Q: How does an antibody cover a site that mixes aromatic rings with charged side chains across strands, helices and loops? The target is a plasmid stabilization system protein from the Microgenomates group.

Target: MSEIDEPIYHVFFTKTSHKQYQKLDKLTQKKVDKAILRLQESPNQPNTERLVGHPEAGYRYRIGNYRMLFDIYPDNEIYILHIWPRGKDYKK

Starting Fv: VH: EVQLQQSGPELVKPGASVKISCKASGYTDRNFVIHWVKQSHGKSLEWVGYTYSLTDSVGYNQKFKSKATLTLDNSSRTAYMELRSLTSEDSAVYYCVREDHLGPGFSSFYWGQGTTLTVSS VL: DIKMTQSPSSMYASLGERVTITCKASQGLGNGLSWFQQKPGKSPKTLIYRTDALADGVPSRFSGSGSGQDYSLTISSLEYEDMGIYYCLQRKGMRLTFGAGTKLELK

Predicted starting complex, target first:
Amino acid sequence: MSEIDEPIYHVFFTKTSHKQYQKLDKLTQKKVDKAILRLQESPNQPNTERLVGHPEAGYRYRIGNYRMLFDIYPDNEIYILHIWPRGKDYKK
Amino acid sequence: EVQLQQSGPELVKPGASVKISCKASGYTDRNFVIHWVKQSHGKSLEWVGYTYSLTDSVGYNQKFKSKATLTLDNSSRTAYMELRSLTSEDSAVYYCVREDHLGPGFSSFYWGQGTTLTVSS
Amino acid sequence: DIKMTQSPSSMYASLGERVTITCKASQGLGNGLSWFQQKPGKSPKTLIYRTDALADGVPSRFSGSGSGQDYSLTISSLEYEDMGIYYCLQRKGMRLTFGAGTKLELK
């Protein structure tokens, strides 16, 4: 087992985004898990887009037909705020 | 309702090692943090370190880095703390603590029942 | 690293009395702090998270307040079941930091 130092960024779900994650199929959940590992290295990823003036979040990460919305907080914390279908209309 | 079940009390001799377990009940939640906390007879609480199941990562309070090894078995949802080269200074109650993130900068904490370690000659 | 200074270290109070316990952080806490209670021989139980949010099952006589560096826990009318040790707790990164505790005893 390899020893892993603390990541540069700590990535968390909120209560809301965790519920959204739990509703995803297993394949999509695995893609989200991989995106989280990449965000731990840096929020500046090829799939990351900065959202200027967006009311829901400052950043968006593309995952297939889904978008993972996140913000960056003090102390290198990243909170995933939403996981929505591409059309922003992930019906509840 | 999250529940943490810790292994039972340990009575050990100086120089030995001990491995304390903390099993999280409930369905597979790959997004949780387990902290370990030492409570000494002076009532002081000290953070030992953490494991994070989602990323399989671990971090330590520098004070405990040479004393403790923290691991997580995701298949059994069990966190472990191994304490080595035990001395009487290691006698304490050890807690595992689950951290749930509710929002940015917003966490709740759930405590295990504690594991009493007594190191005596 | 953040240092938490909790006051008082111990106190006696009468049933029905209003009790206030304070924690002062060495620097401002952007995300607030939590309070928990530990009775003798028992595991700790969370009372308050994010400064003023009451945890499930905690009686409404408990409340929290504060901002920046200064935080308090208040019991509006003390009951004998409230005896024990009270701690404040904050998280920065993954590190947890605790106050030294306030032992609350019945007068």

A: It must bury nonpolar surface without stranding polar groups. All structures and binding effects here are computed, not measured. Numbering is sequential along each chain; residues marked HC (heavy) or LC (light) are the antibody's, and the rest are the target's.

Q: HC Arg30 bonds to Tyr21 and Asp33, HC Pro104 rests on Tyr73 and Tyr79, and HC Asp56 and Gly103 graze the target. Does HC R30W + D56N + G103D + P104Q weaken binding?

A: Yes, predicted binding is weaker. HC Trp30 finds no steady partner, HC Gln104 keeps both tyrosines, and the pose shifts. Losing the Asp33 salt bridge may hurt, but no mutation is isolated.

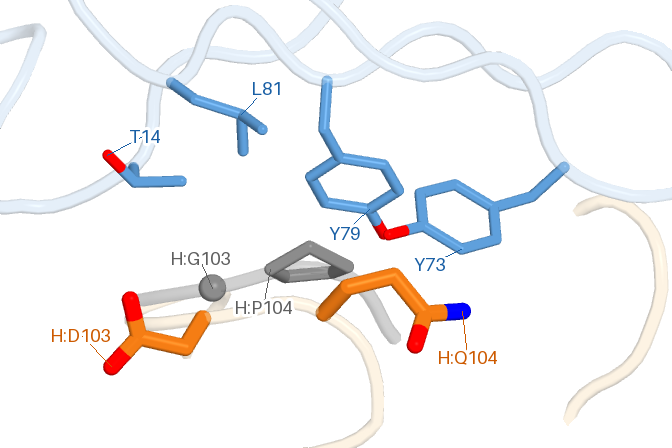
HC P104Q and G103D near Thr14, Tyr73, Tyr79 and Leu81, with old side chains gray, new ones orange and target residues blue. These views use one predicted model apiece and draw its polar contacts as dashes; the text follows the consensus of the predictions, so the two can differ.

Q: LC Gly93 in CDR-L3 skims Glu77. Would LC G93N give a better binder?

A: Yes, a better one by prediction, and it becomes the baseline. LC Asn93 only brushes Glu6 and Asp75, so contacts don't explain the gain.

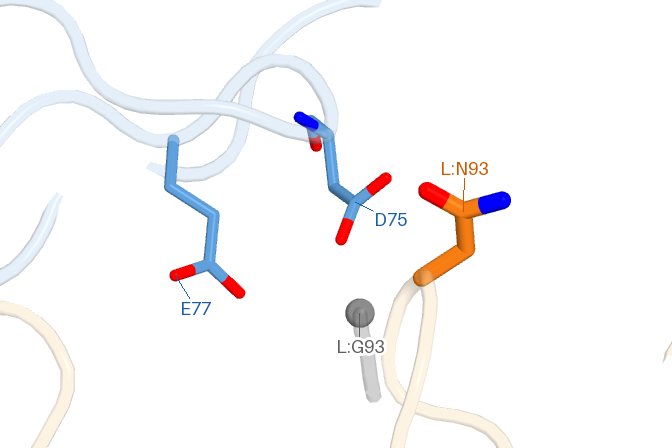
LC G93N beside Asp75 and Glu77.

Q: HC Ser57 in CDR-H2 grazes Pro7. True or false: HC S57G changes binding very little.

A: False; modelled binding deteriorates sharply. The pose shifts, breaking hydrogen bonds from HC Tyr50 to Glu6 and HC Tyr52 to Val11's backbone. Glycine may leave the loop too loose.

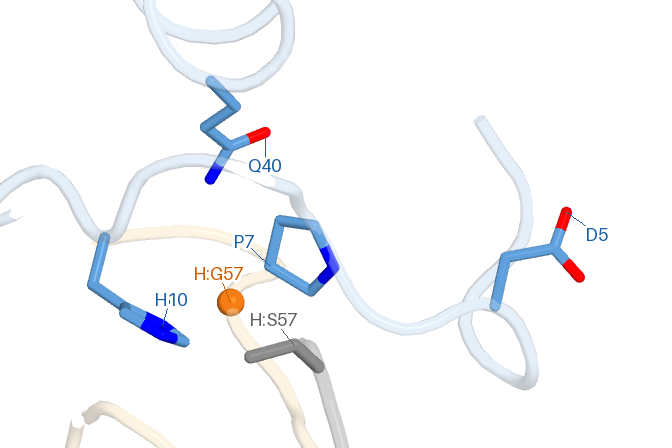
HC S57G with Asp5, Pro7, His10 and Gln40.

Q: HC Gly59 lightly meets Glu6. Does HC G59D make a weaker binder?

A: Yes, far weaker in prediction. HC Asp59 lies against His10 but close to Glu6, and the pose moves, plausibly through like-charge repulsion.

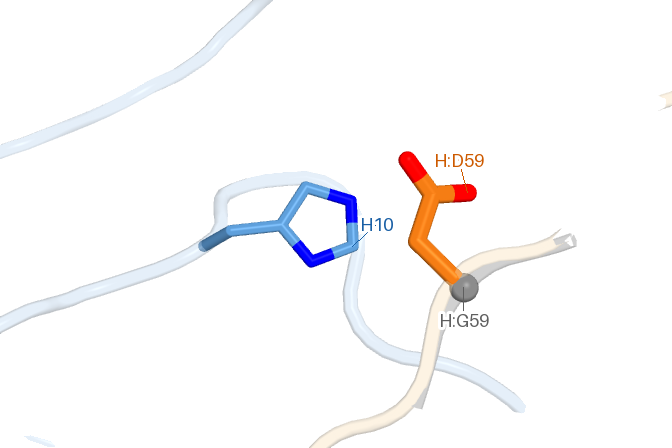
HC G59D near His10, with the old binder laid onto the new pose.

Q: HC Val58 brushes Asp5 and Glu6. Would HC V58E be an improvement?

A: No, it is predicted to be much worse. The new carboxylate approaches Asp5, suggesting that this acidic stretch repels added negative charge.

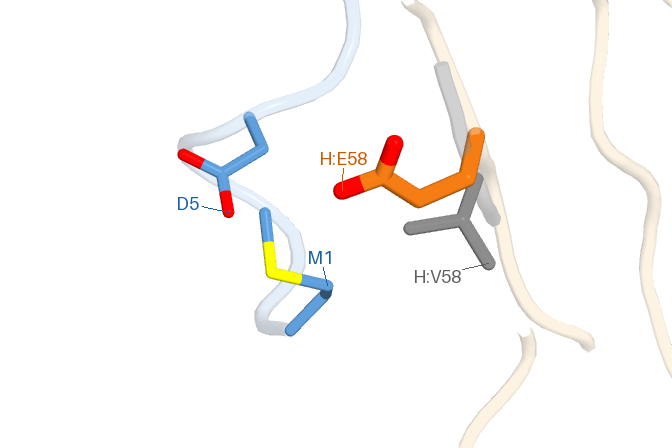
HC V58E with Met1 and Asp5.

Q: HC Tyr50 bonds to Glu6, HC His101 leans on Phe12, and HC Arg30 and Gly103 make only glancing contact in this baseline. True or false: HC R30T + Y50K + H101A + G103V matters little.

A: False; computed binding falls steeply. In a shifted pose, HC Lys50 pairs with Glu77 and HC Ala101 bonds backbone to backbone with Lys15. Removing two rings may outweigh those gains, though blame cannot be assigned.

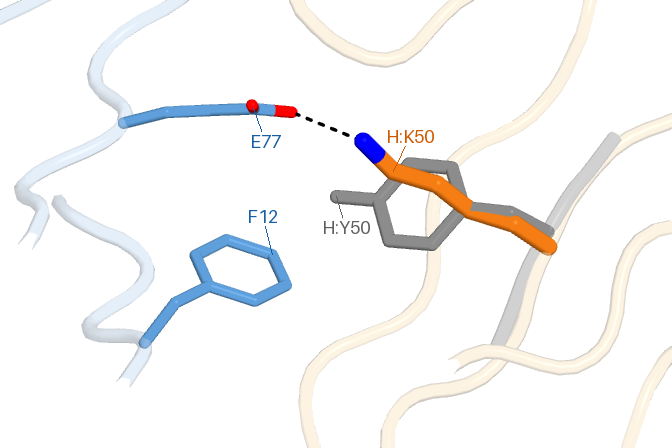
HC Y50K with Phe12 and Glu77, the old binder laid onto the new pose.

Q: HC Gly103 in CDR-H3 skims Thr14 and Tyr79. Is HC G103E weaker?

A: Not weaker; predicted stronger, in fact, and it joins the baseline. Its own contacts stay light, but HC Leu102 gains a backbone hydrogen bond with Lys15. Replacing glycine may steady the loop.

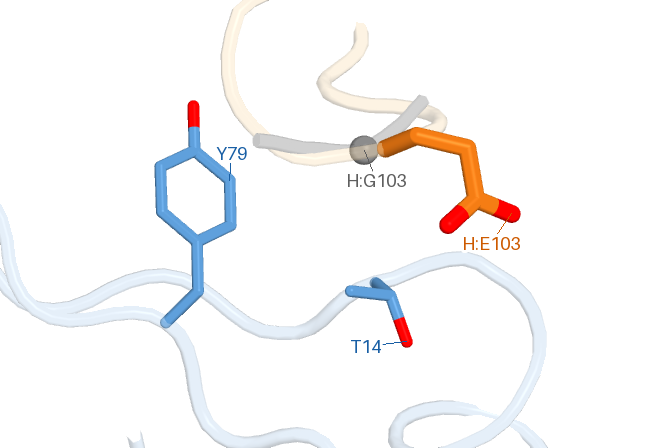
HC G103E beside Thr14 and Tyr79.

Q: LC Leu96 has no lasting target contact. Would LC L96P bind better?

A: No, worse by prediction. Proline makes no steady contact either, yet the pose shifts and HC Tyr50 trades Glu6 for His10. The effect is presumably indirect, through CDR-L3's shape.

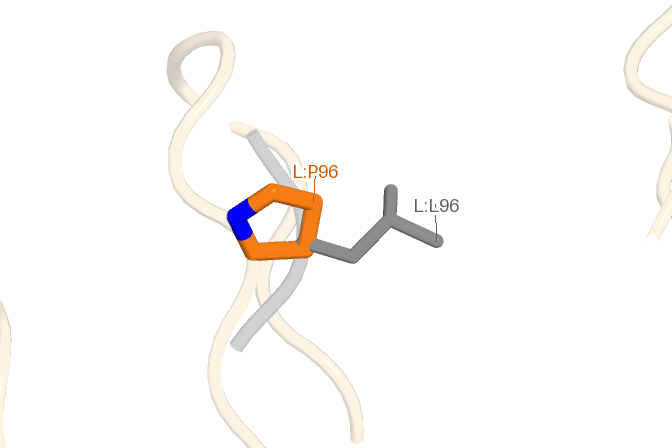
LC L96P, with the old binder laid onto the new pose and no target residue close enough to draw.

Q: LC Arg91 forms a salt bridge with Glu77. True or false: LC R91K changes little.

A: True, as modelled; the baseline stays. Lysine merely brushes Phe12 and Glu77, so that bridge seems dispensable.

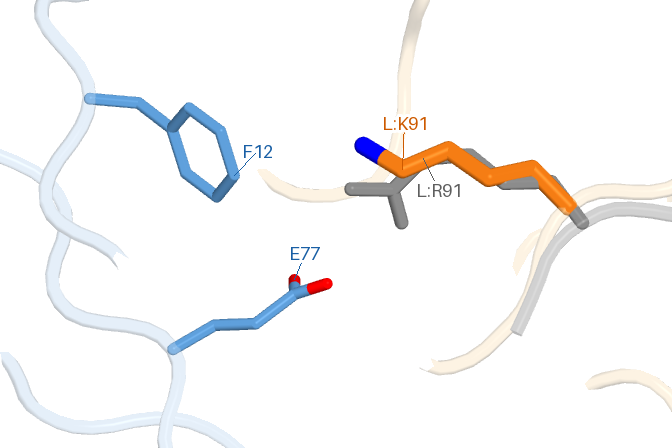
LC R91K with Phe12 and Glu77.

Q: HC Ser57 now grazes Pro7 and His10. Does HC S57H weaken binding?

A: Not weaker, just equivalent in prediction, so serine stays. Histidine rests on Pro7 and hydrogen-bonds to Gln40 and Asp5's backbone, without net benefit.

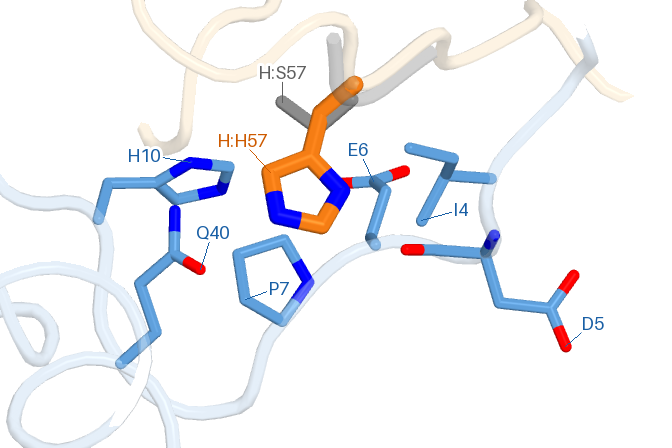
HC S57H among Ile4, Asp5, Glu6, Pro7, His10 and Gln40.

Q: Would HC S57M improve on that same lightly touching serine?

A: No, predicted binding is far worse. Methionine also rests on Pro7 but forms no hydrogen bonds. Together with glycine and histidine, it suggests this position needs a polar side chain.

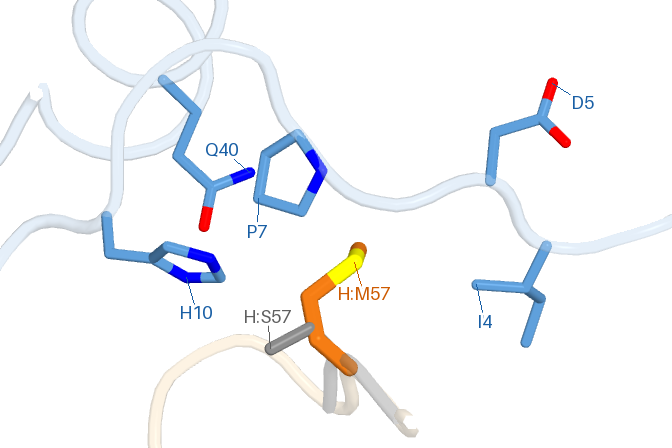
HC S57M among Ile4, Asp5, Pro7, His10 and Gln40.

Q: HC Tyr52 lies against Phe12 and bonds to Val11's backbone. True or false: HC Y52R makes little difference.

A: False; modelled binding deteriorates. Arginine keeps both contacts, but a flexible, charged chain probably suits Phe12 less than a ring does.

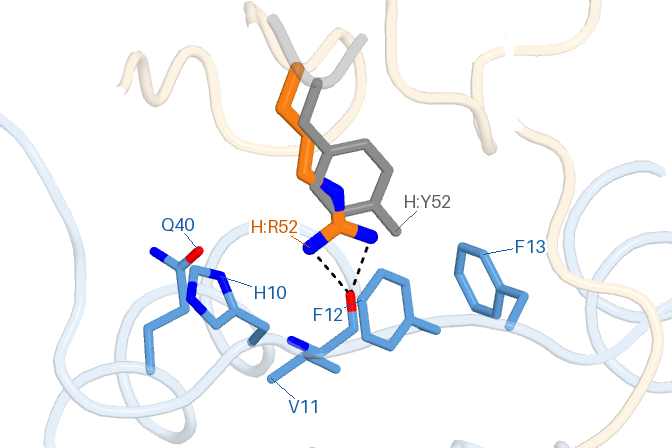
HC Y52R with His10, Val11, Phe12, Phe13 and Gln40.

Q: HC His101 also leans on Phe12. Is HC H101F a weaker binder?

A: Yes, much weaker by prediction. Phenylalanine still meets Phe12, but the pose shifts and HC Tyr50 and Tyr52 lose their existing hydrogen bonds. Histidine's smaller, polar ring may fit better.

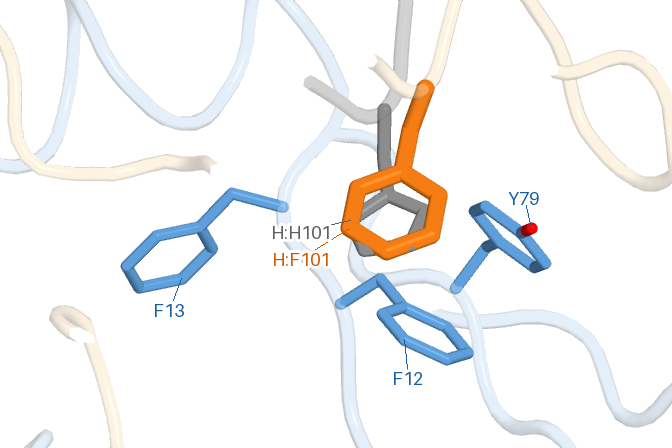
HC H101F with Phe12, Phe13 and Tyr79.

Q: HC Pro104 nestles against Thr14, Tyr73, Tyr79 and Leu81. Would HC P104V be better?

A: No, it is computed to be equivalent, and proline stays. Valine keeps both tyrosines, so compact nonpolar bulk may suffice.

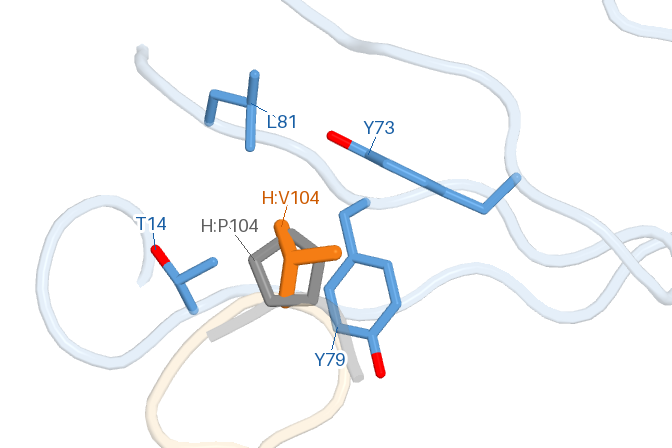
HC P104V against Thr14, Tyr73, Tyr79 and Leu81.

Q: HC Asn31 contacts Phe13 and His18, HC Tyr52 holds Val11 and Phe12, LC Arg91 pairs with Glu77, and LC Met94 covers His10 and Phe12. True or false: HC N31I + HC Y52M + LC R91N + LC M94S changes little.

A: False; predicted binding drops drastically. No reliable arrangement emerges, so new contacts cannot be read. Disturbing several anchors together may be too much.

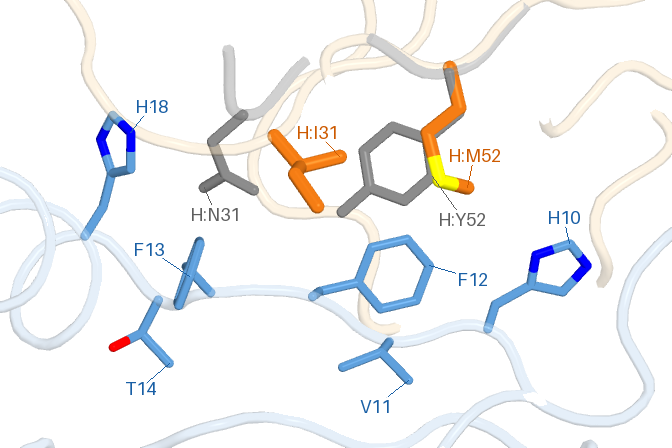
HC N31I and Y52M near His10 through Thr14 and His18, with the variant laid onto the earlier design's pose.

Q: HC Leu54 touches Phe13, HC Gly59 grazes Glu6, HC Leu102 bonds to Lys15's backbone, and LC Arg91 pairs with Glu77. Does HC L54F + HC G59N + HC L102P + LC R91K weaken binding?

A: No, predicted binding strengthens, making this the baseline. In a shifted pose, HC Phe54 spans Phe13, His18, Tyr21 and Ile36, HC Pro102 meets Phe12, and LC Lys91 hydrogen-bonds to Tyr79. HC Asn59 reaches His10 without the charge that aspartate brought. Broader nonpolar burial may help, but no mutation earns individual credit.

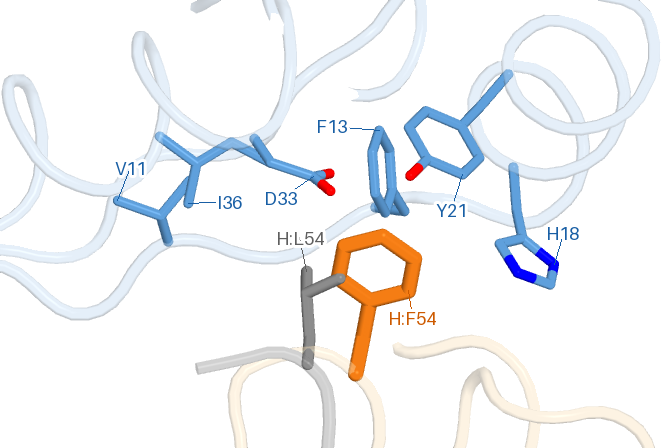
HC L54F among Val11, Phe13, His18, Tyr21, Asp33 and Ile36.

Q: HC Glu103 now lies against Thr14 and bonds to Lys15's backbone. Would HC E103R give a better binder?

A: No, an equivalent one by prediction, so glutamate stays. Arginine only skims Tyr79. Tolerance of the reversal suggests that negative charge is not what matters here.

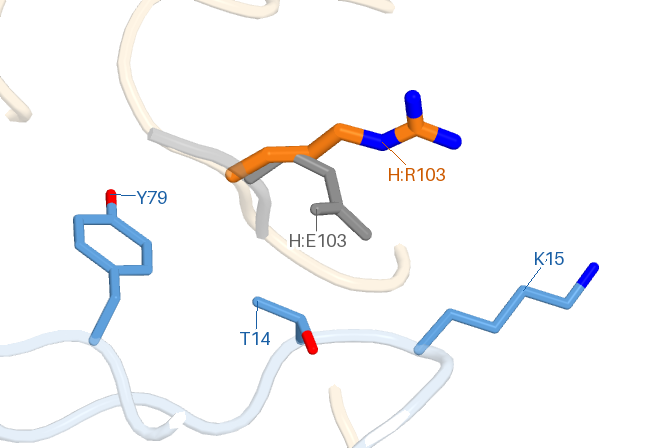
HC E103R with Thr14, Lys15 and Tyr79.

Q: Which design is best overall?

A: The one carrying HC L54F + G59N + L102P + G103E and LC R91K + G93N. It is predicted to bind far better than the start, with a confidently modelled interface.

Final Fv: VH: EVQLQQSGPELVKPGASVKISCKASGYTDRNFVIHWVKQSHGKSLEWVGYTYSFTDSVNYNQKFKSKATLTLDNSSRTAYMELRSLTSEDSAVYYCVREDHPEPGFSSFYWGQGTTLTVSS VL: DIKMTQSPSSMYASLGERVTITCKASQGLGNGLSWFQQKPGKSPKTLIYRTDALADGVPSRFSGSGSGQDYSLTISSLEYEDMGIYYCLQKKNMRLTFGAGTKLELK

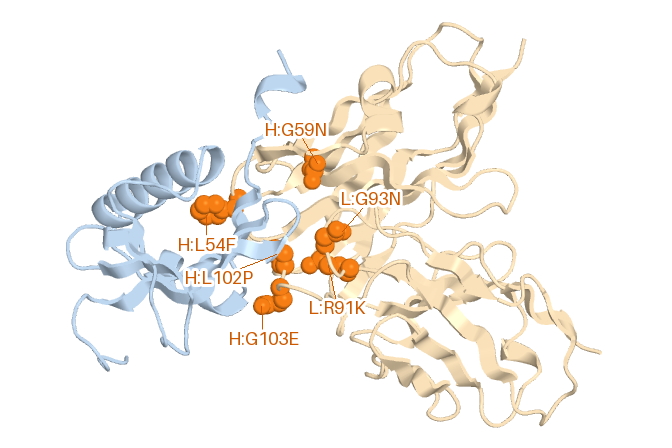
The final complex, target pale blue and binder pale orange, with side chains that differ from the start as orange spheres.

Q: What does this target want from a binder?

A: The predictions favor surrounding Phe12 with rings and nonpolar groups: HC Val33, Tyr50, Tyr52 and Pro102, and LC Met94. HC Phe54 covers the Phe13 patch, though its support comes from a combined trial, and proline or valine at HC 104 suits Tyr73 and Tyr79.

Polar groups complete the interface: HC Asn31 and Tyr52 bond to the backbone around Phe13, LC Lys91 to Tyr79, and framework HC Lys65 pairs with Glu6. The predictions also favor serine or histidine at HC 57, histidine at HC 101, asparagine at LC 93, and glutamate or arginine at HC 103.

They disfavor acids at HC 58 and 59, which face Asp5 and Glu6, along with glycine or methionine at HC 57, arginine at HC 52, phenylalanine at HC 101 and proline at LC 96.